# Substitutions in a minibinder against a DUF306 domain-containing protein

The binder covers a patch of β-strands and neighbouring loops on a DUF306 domain-containing protein from unclassified Acidobacteriota. Isoleucine, glycine and proline residues make part of this surface nonpolar, while charged and polar side chains offer salt bridges and hydrogen bonds.

Target sequence: MIERLGLLSMLLLAPLVAPARAADVTGTWRVTISRADGTITGKASLKQTGDKVTGWVGPSENDPIPVTGILKGNKLTLKTSPQPGRTVAFDKCDVTVNGDKMVGTIDSDKGKIEFVRSTP

Starting binder, 63 residues: ENYPFSSPRVERGYDEVREGVREYWRRHGRPPPRRLVRRLLLRILPEEDAREAFRVYRFWTRQ

The predicted pose of the binder on its target:
């Protein structure tokens, strides 16, 4: 029966088994920020070294706002760095990490923030 | 993919104006007024696209 050739799909399962990246926030992310004055989207690029996280958030890689943070278990706190003559969109966010998604809040105006890992 | 912008045209216009903002800053020691940024966007993008790009700029550079 032709359905037996469908078992060749099991041989394709090897490509479906992606390497696990447990509790690693390194990578690029799509960012959605929801505040009382509206919802806006952006990007982030993060690098984790131990429990320390560094990188940037912003609308494009040509307009980065530096961030630093600490990952404790599945809880990530990111802080934006002050820039001369510039007020940033948020001062701090606290998110819970769950694989390719991080969801939480920004603390300056009681907004919400979501990170979804970007496909390269 | 042009996320977070609605099209590659808007993204390119945004990025071009960001280069202008950095050059202005280098030359003058401060960022340009928001009104100037809006004008630059309107010169290189249709009005609807410039409005989108400026909203993104304003959100991410609250002054």
């Amino acid at each position: 029966m032709i359905e037996r050739l469908g078992l060749l799909s099991m041989l394709l399962l090897a490509p479906l088994v992606a390497p696990a990246r447990a509790a690693d926030v390194t990578g690029t992310w799509r960012v959605t920020i929801s505040r009382a004055d509206g919802t806006i989207t952006g990007k982030a690029s993060l690098k984790q070294t131990g429990d320390k996280v560094t990188g940037w958030v912003g609308p494009s890689e040509n307009d980065p706002i530096p961030v630093t943070g600490i990952l404790k278990g599945n809880k990530l706190t990111l802080k934006t760095s002050p820039q001369p003559g510039r007020t940033v969109a948020f001062d701090k966010c606290d998110v819970t990490v769950n694989g390719d998604k991080m969801v939480g809040t920004i603390d300056s105006d009681k907004g919400k923030i979501e990170f979804v890992r970007s496909t390269p | 993919e042009n996320y977070p912008f609605s099209s590659p045209r808007v993204e390119r216009g945004y990025d071009e104006v960001r280069e202008g903002v950095r050059e202005y800053w280098r030359r003058h020691g401060r960022p340009p007024p928001r009104r100037l940024v809006r004008r630059l966007l309107l010169r290189i993008l249709p009005e609807e696209d410039a409005r989108e790009a400026f909203r993104v700029y304003r959100f991410w550079t609250r002054q």

All structures and binding outcomes described here are computed predictions, and none has been measured in an experiment. Each variant makes one substitution in the best design so far.

## 1. F59D

F59D, in binder helix 3, makes predicted binding much weaker. The phenylalanine rests against target Ile33, Arg35 and Ile40, whereas the aspartate variant has no reliably predicted bound position. A short, charged side chain probably suits the two isoleucines poorly, even with an arginine nearby.

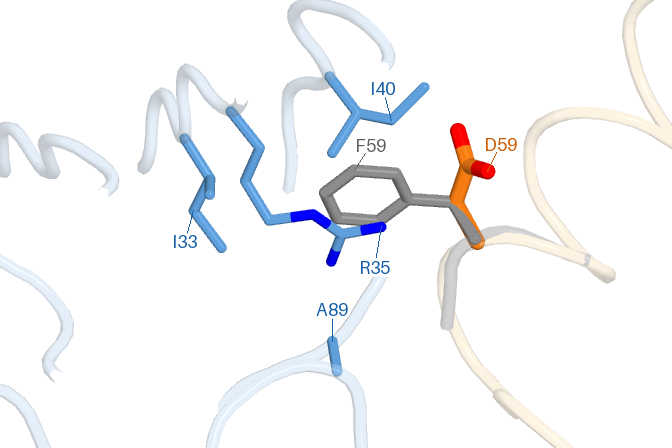
F59D overlaid on the earlier pose, with the old side chain gray, the new one orange, and target Ile33, Arg35, Ile40 and Ala89 blue. The close-ups each come from a single predicted structure, whose polar contacts are dashed; a bond that most other predictions lack is treated as absent in the text.

## 2. W60I

Predicted binding is much weaker with W60I, also in helix 3. Binder Trp60 contacts target Ile33, Gly42, Val57, Gly58, Pro59, Ile65 and Ala89, and hydrogen bonds to the backbone of target Thr41. Isoleucine is likely too small to span this site and has no side-chain hydrogen bond donor. The binder's placement becomes uncertain.

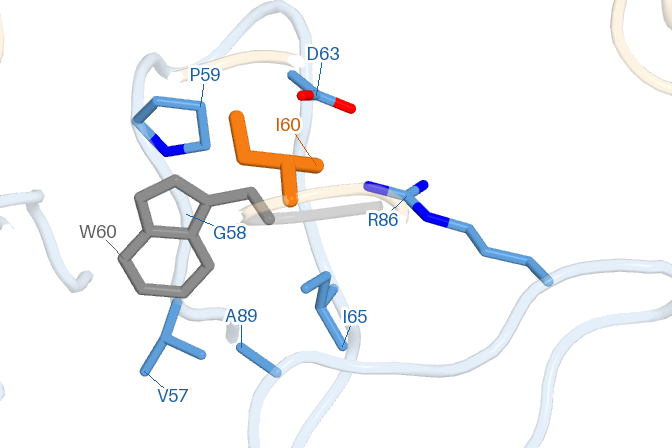
W60I overlaid on the earlier pose, near target Val57, Pro59, Ile65 and Ala89.

## 3. Y14I

In helix 1, Y14I gives much weaker predicted binding. The tyrosine lies against target Pro59 and Asp63 and hydrogen bonds to the latter. Isoleucine removes both the ring and the hydroxyl, and either loss could explain why no dependable complex emerges.

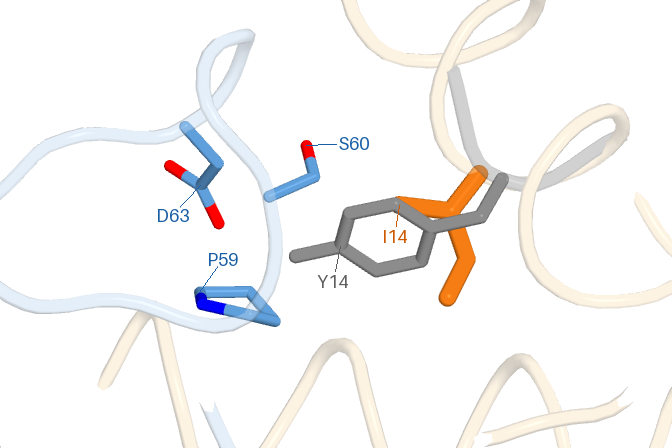
Y14I overlaid on the earlier pose, beside target Pro59, Ser60 and Asp63.

## 4. F5K

The substitution F5K, in the binder's N-terminal loop, weakens predicted binding. Phenylalanine covers part of target Pro59, and with lysine the bound arrangement is unclear. Aromatic faces pair well with proline rings, an interaction that a flexible, charged chain is unlikely to reproduce.

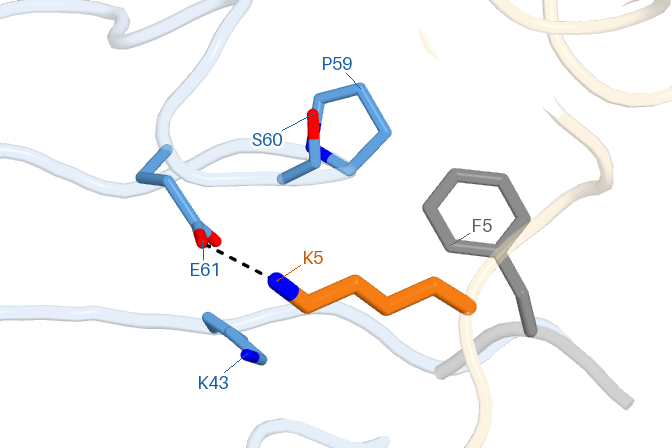
F5K with target Lys43, Pro59, Ser60 and Glu61.

## 5. R55Q

R55Q, in helix 3, leaves predicted binding about the same. The arginine only grazes target Ile40 and the glutamine makes no lasting contact, so there appears to be little to lose here. Binder Trp60 gains contact with Ile40 without evident benefit, and the starting design remains the best so far.

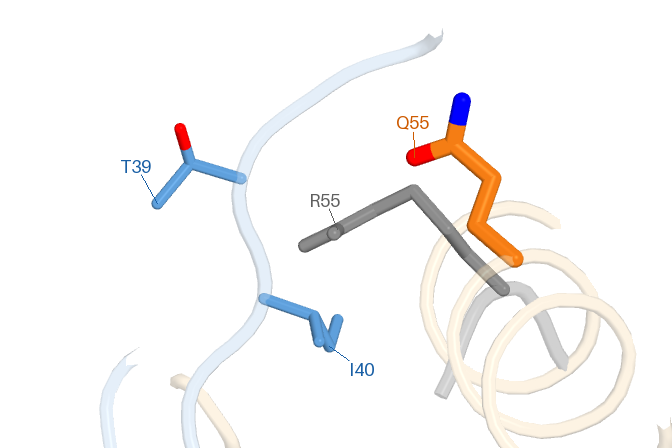
R55Q beside target Thr39 and Ile40.

## 6. W60Y

With W60Y in helix 3, predicted binding is much weaker. The variant cannot be placed on the target with confidence. Tyrosine is aromatic, but in this design its smaller ring may be unable to replace the tryptophan's broad packing and its hydrogen bond to target Thr41.

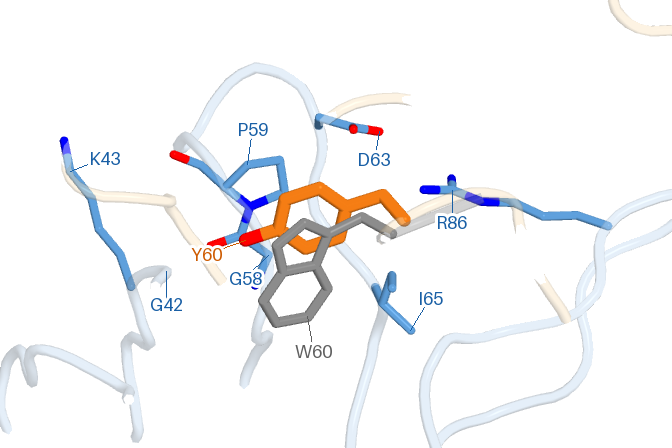
W60Y overlaid on the earlier pose, near target Gly42, Gly58, Pro59 and Ile65.

## 7. E1L

At the binder's N-terminus, E1L makes little difference to predicted binding. The glutamate's salt bridge with target Arg30 disappears, leucine finds no consistent partner, and binder Arg62 loses its contacts with target Ala89. A salt bridge at a chain end may be too exposed to contribute much. The substitution is not kept.

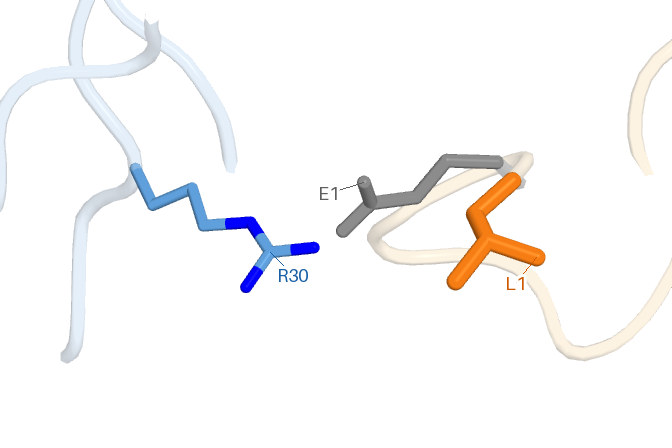
E1L with target Arg30.

## 8. W25Y

W25Y, in helix 1, makes predicted binding stronger. The tryptophan only brushes target Pro84, while tyrosine settles against both Pro84 and Gly85, suggesting that the smaller ring fits this loop better. Binder Arg62 also trades its contacts with target Ala89 for a salt bridge with target Asp37. W25Y is carried forward.

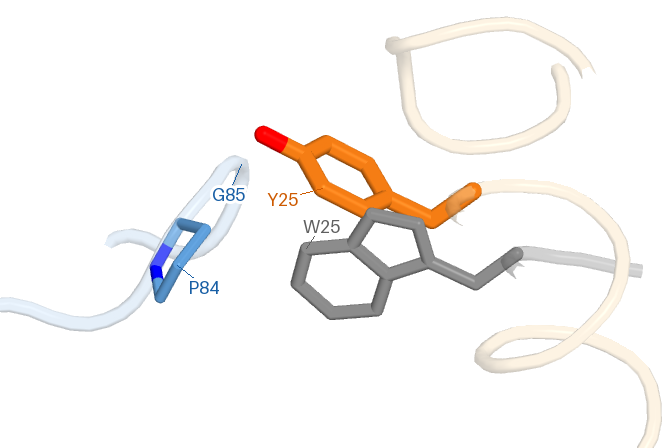
W25Y beside target Pro84 and Gly85.

## 9. W60Y

Made in the design carrying Tyr25, W60Y leaves predicted binding essentially unchanged. Tyrosine retains the tryptophan's contacts with target Ile40, Gly58, Pro59 and Ile65, but loses Ile33, Val57, Ala89 and a backbone hydrogen bond to Arg86. This variant differs from variant 6 only by W25Y, so the added packing at binder Tyr25 may help the interface tolerate a smaller ring. Trp60 stays in the binder.

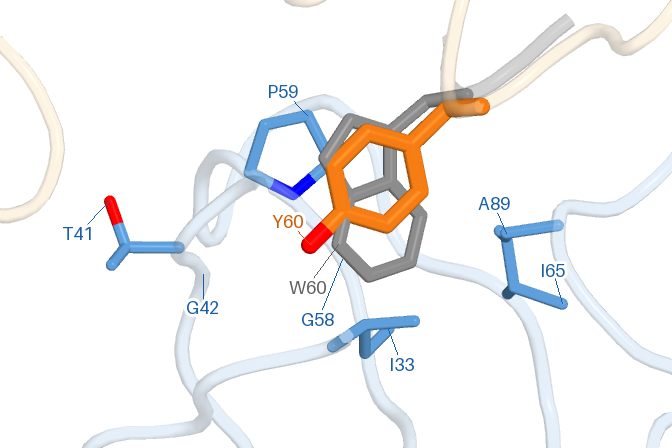
W60Y among target Ile33, Gly58, Pro59, Ile65 and Ala89.

## 10. W60V

At the same position, W60V gives much weaker predicted binding. The tryptophan's contacts, spread across target Ile40, Pro59, Ile65 and their neighbours, give way to a poorly defined complex. Together with W60I, this suggests that a small, branched hydrophobic side chain cannot fill the site.

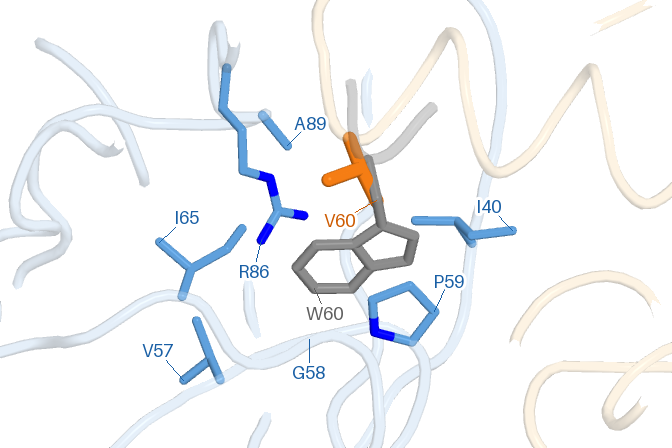
W60V with target Ile40, Val57, Pro59, Ile65 and Ala89.

## 11. F5I

Predicted binding weakens with F5I in the N-terminal loop. The ring that meets target Pro59 is removed, and the binder's position becomes uncertain. Since isoleucine is also nonpolar, the flat shape or reach of phenylalanine probably matters.

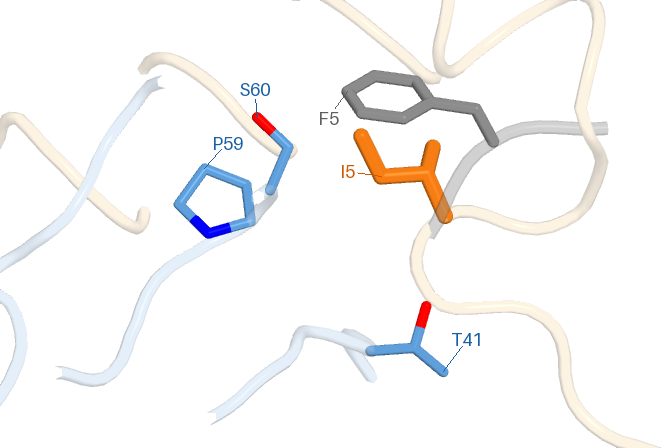
F5I near target Thr41, Pro59 and Ser60.

## 12. P31L

P31L, in the loop after helix 1, strengthens predicted binding. Both proline and leucine touch target Gly85. Elsewhere, binder Arg22 loses a salt bridge with target Asp63, and binder Arg62 stops packing against target Arg35. These contacts do not explain the gain, though removing proline may let the loop adjust. P31L joins W25Y in the best design so far.

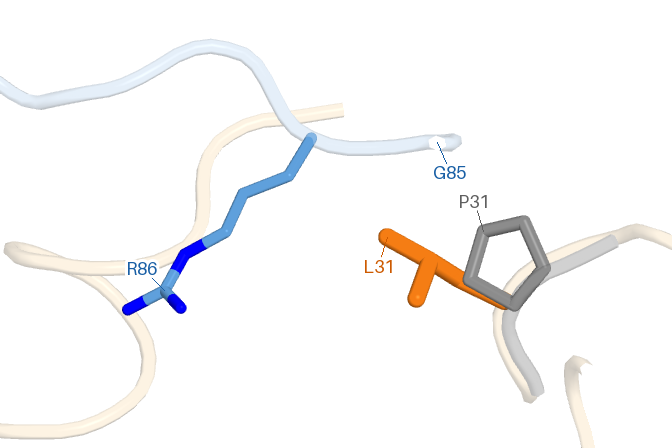
P31L beside target Gly85 and Arg86.

## 13. F5I

With Leu31 now in the binder, F5I makes predicted binding much weaker. Isoleucine scarcely reaches target Pro59, against which phenylalanine packs, and binder Tyr3 loses contact with target Arg30. The salt bridge from binder Arg22 to target Asp63 returns but apparently cannot compensate. Phenylalanine is retained.

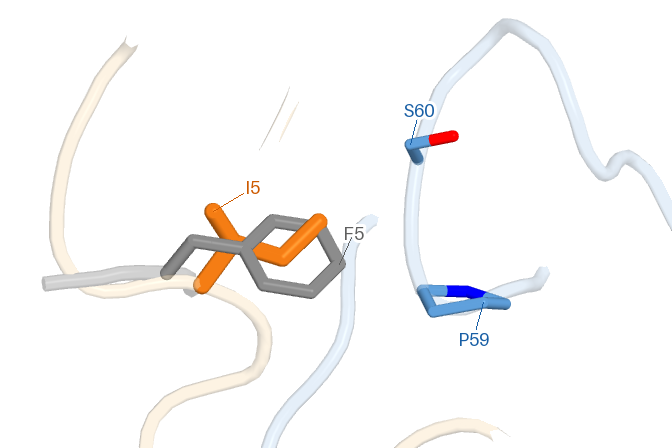
F5I with target Pro59 and Ser60.

## 14. F59L

In helix 3, F59L yields stronger predicted binding and is kept. Phenylalanine touches target Ile33, Arg35, Ile40 and Ala89, while leucine touches only Ile40, and binder Trp60 also loses Ile33. However, the backbone of binder Glu1 gains a hydrogen bond to target Lys43, binder Tyr3 shifts from target Thr41 to Gly42, and binder Arg22 pairs with target Asp63. Leucine may let the binder seat differently while preserving the nonpolar contact that aspartate cannot offer.

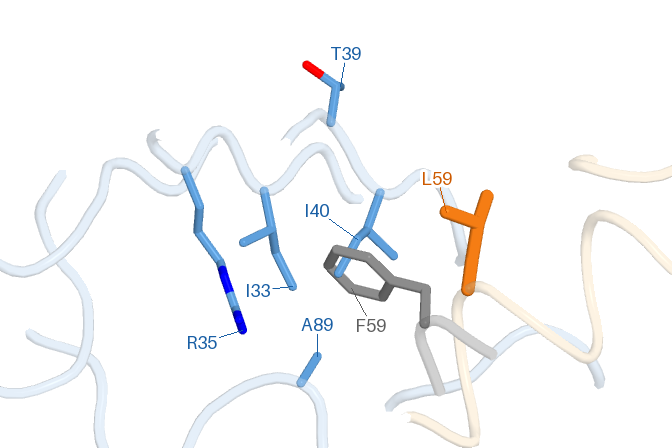
F59L among target Ile33, Arg35, Thr39, Ile40 and Ala89.

## 15. R62P

Predicted binding is stronger with R62P, in the C-terminal loop. The arginine lies against target Thr87 and Arg35, bringing two positive charges together. Proline keeps the backbone hydrogen bond to Thr87 and packs along target Thr87, Val88 and Ala89, while binder Thr61 gains a hydrogen bond to target Arg86. Less repulsion and a stiffer, better-fitting loop may both contribute. R62P is carried forward.

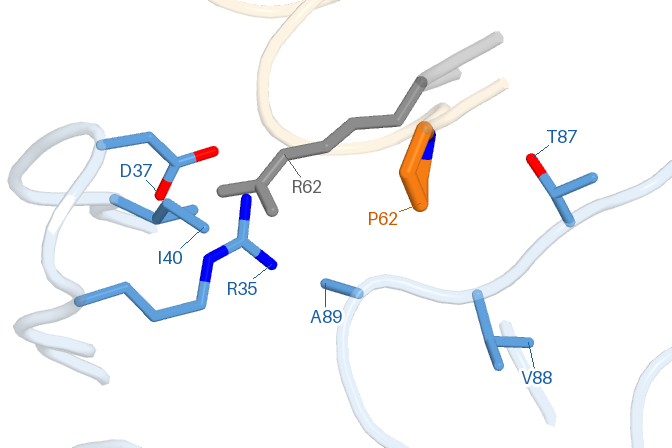
R62P with target Arg35, Thr87, Val88 and Ala89.

## 16. Y3G

Y3G, in the N-terminal loop, weakens predicted binding. The tyrosine contacts target Arg30 and Gly42, and its backbone hydrogen bonds to target Lys43. Glycine keeps only a marginal contact with Lys43, and binder Tyr14 loses target Ser60. Lost packing and a more flexible loop are plausible causes.

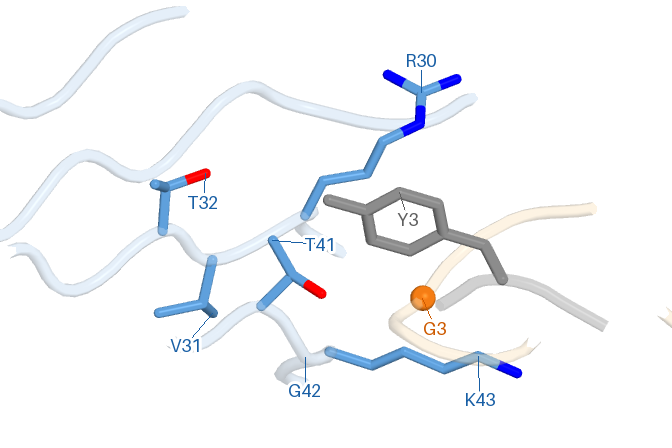
Y3G near target Arg30, Thr41, Gly42 and Lys43.

## 17. E11Q

The helix 1 substitution E11Q gives weaker predicted binding. Glutamate forms a salt bridge with target Lys43, whereas glutamine merely skims target Ser60 and Glu61. Binder Tyr14, Thr61 and Pro62 also lose contacts with target Ser60, Arg86 and Ala89, respectively. The two side chains are similar in size, which points to the charge as the useful feature.

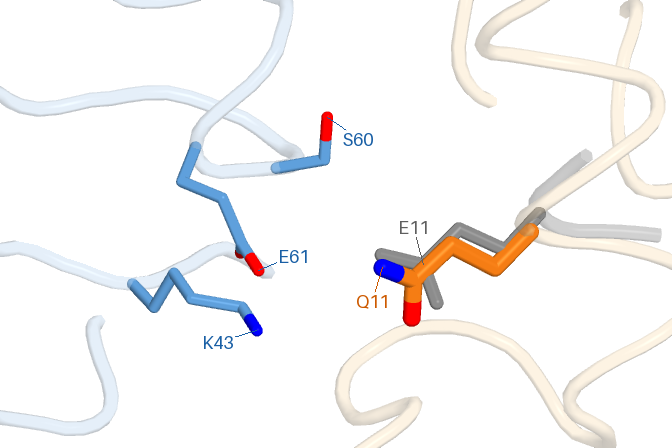
E11Q beside target Lys43, Ser60 and Glu61.

## 18. E11H

With E11H at the same position, predicted binding is weaker. Histidine hydrogen bonds to target Ser60, but this seems a poor exchange for the salt bridge with target Lys43. Packing is also lost between binder Arg18 and target Arg86, and between binder Pro62 and target Val88 and Ala89. Glutamate stays.

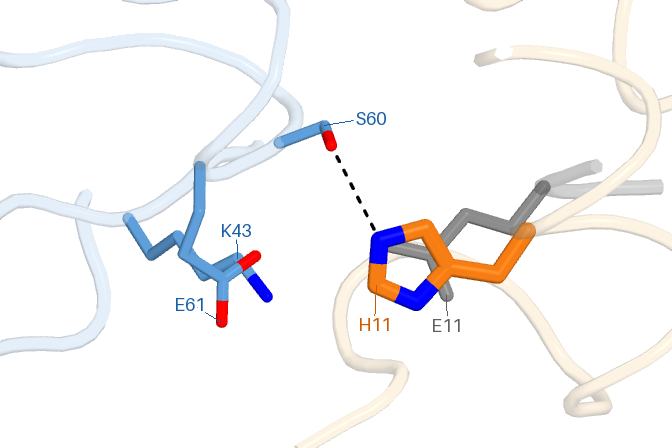
E11H with target Lys43, Ser60 and Glu61.

## 19. V56Y

V56Y, in helix 3, makes predicted binding weaker. Valine sits against target Pro59. Tyrosine instead hydrogen bonds to target Thr41, and binder Tyr3 loses contact with target Gly42. The larger side chain may disturb its neighbours while giving up a useful nonpolar contact.

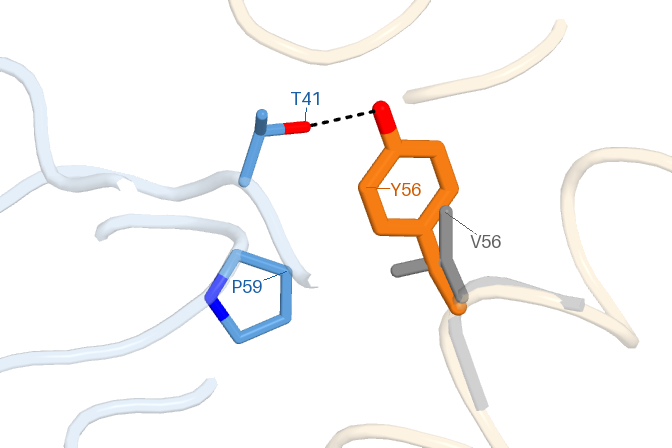
V56Y near target Thr41 and Pro59.

## The resulting design

The best design overall is variant 15, which carries W25Y, P31L, F59L and R62P. Its predicted binding is much stronger than that of the starting design, and its interface is modelled with confidence.

Final sequence: ENYPFSSPRVERGYDEVREGVREYYRRHGRLPPRRLVRRLLLRILPEEDAREAFRVYRLWTPQ

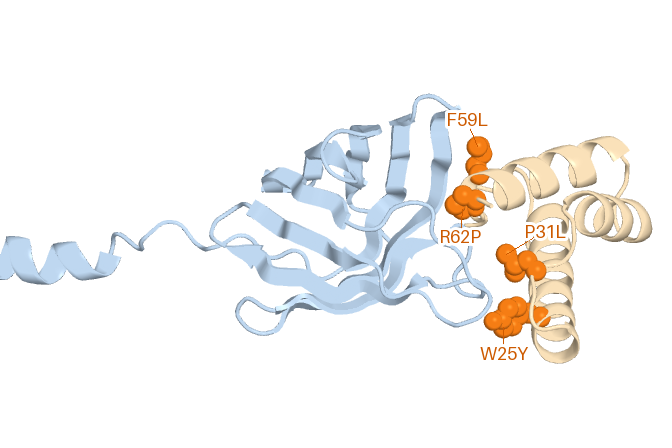
The whole final complex, with the target pale blue, the binder pale orange and the substituted side chains as orange spheres.

## What this target wants from a binder

The predictions favor a nonpolar cluster around target Pro59, formed by binder Pro4, Phe5, Tyr14, Val56 and Trp60. Aromatic rings are preferred at positions 5, 14 and 60, and compact valine over tyrosine at 56. Tryptophan is the safer choice at 60, since tyrosine matches it only with Tyr25 present.

Around this cluster, they favor binder Tyr3 against target Arg30 and Gly42, a negative charge at position 11 facing target Lys43, and leucine at 59 against target Ile40. Along the target loop from Pro84 to Ala89, the preferred binder residues are Tyr25, Leu31 and Pro62. Positions 1 and 55 each tolerate the one substitution tried in the starting design.

The predictions argue against isoleucine or valine in place of the cluster's aromatic rings, lysine at binder position 5, aspartate at 59, glycine at 3, and probably a positive charge at 62 beside target Arg35. At positions 11 and 56, they favor keeping the existing salt bridge or packing over exchanging it for a new hydrogen bond.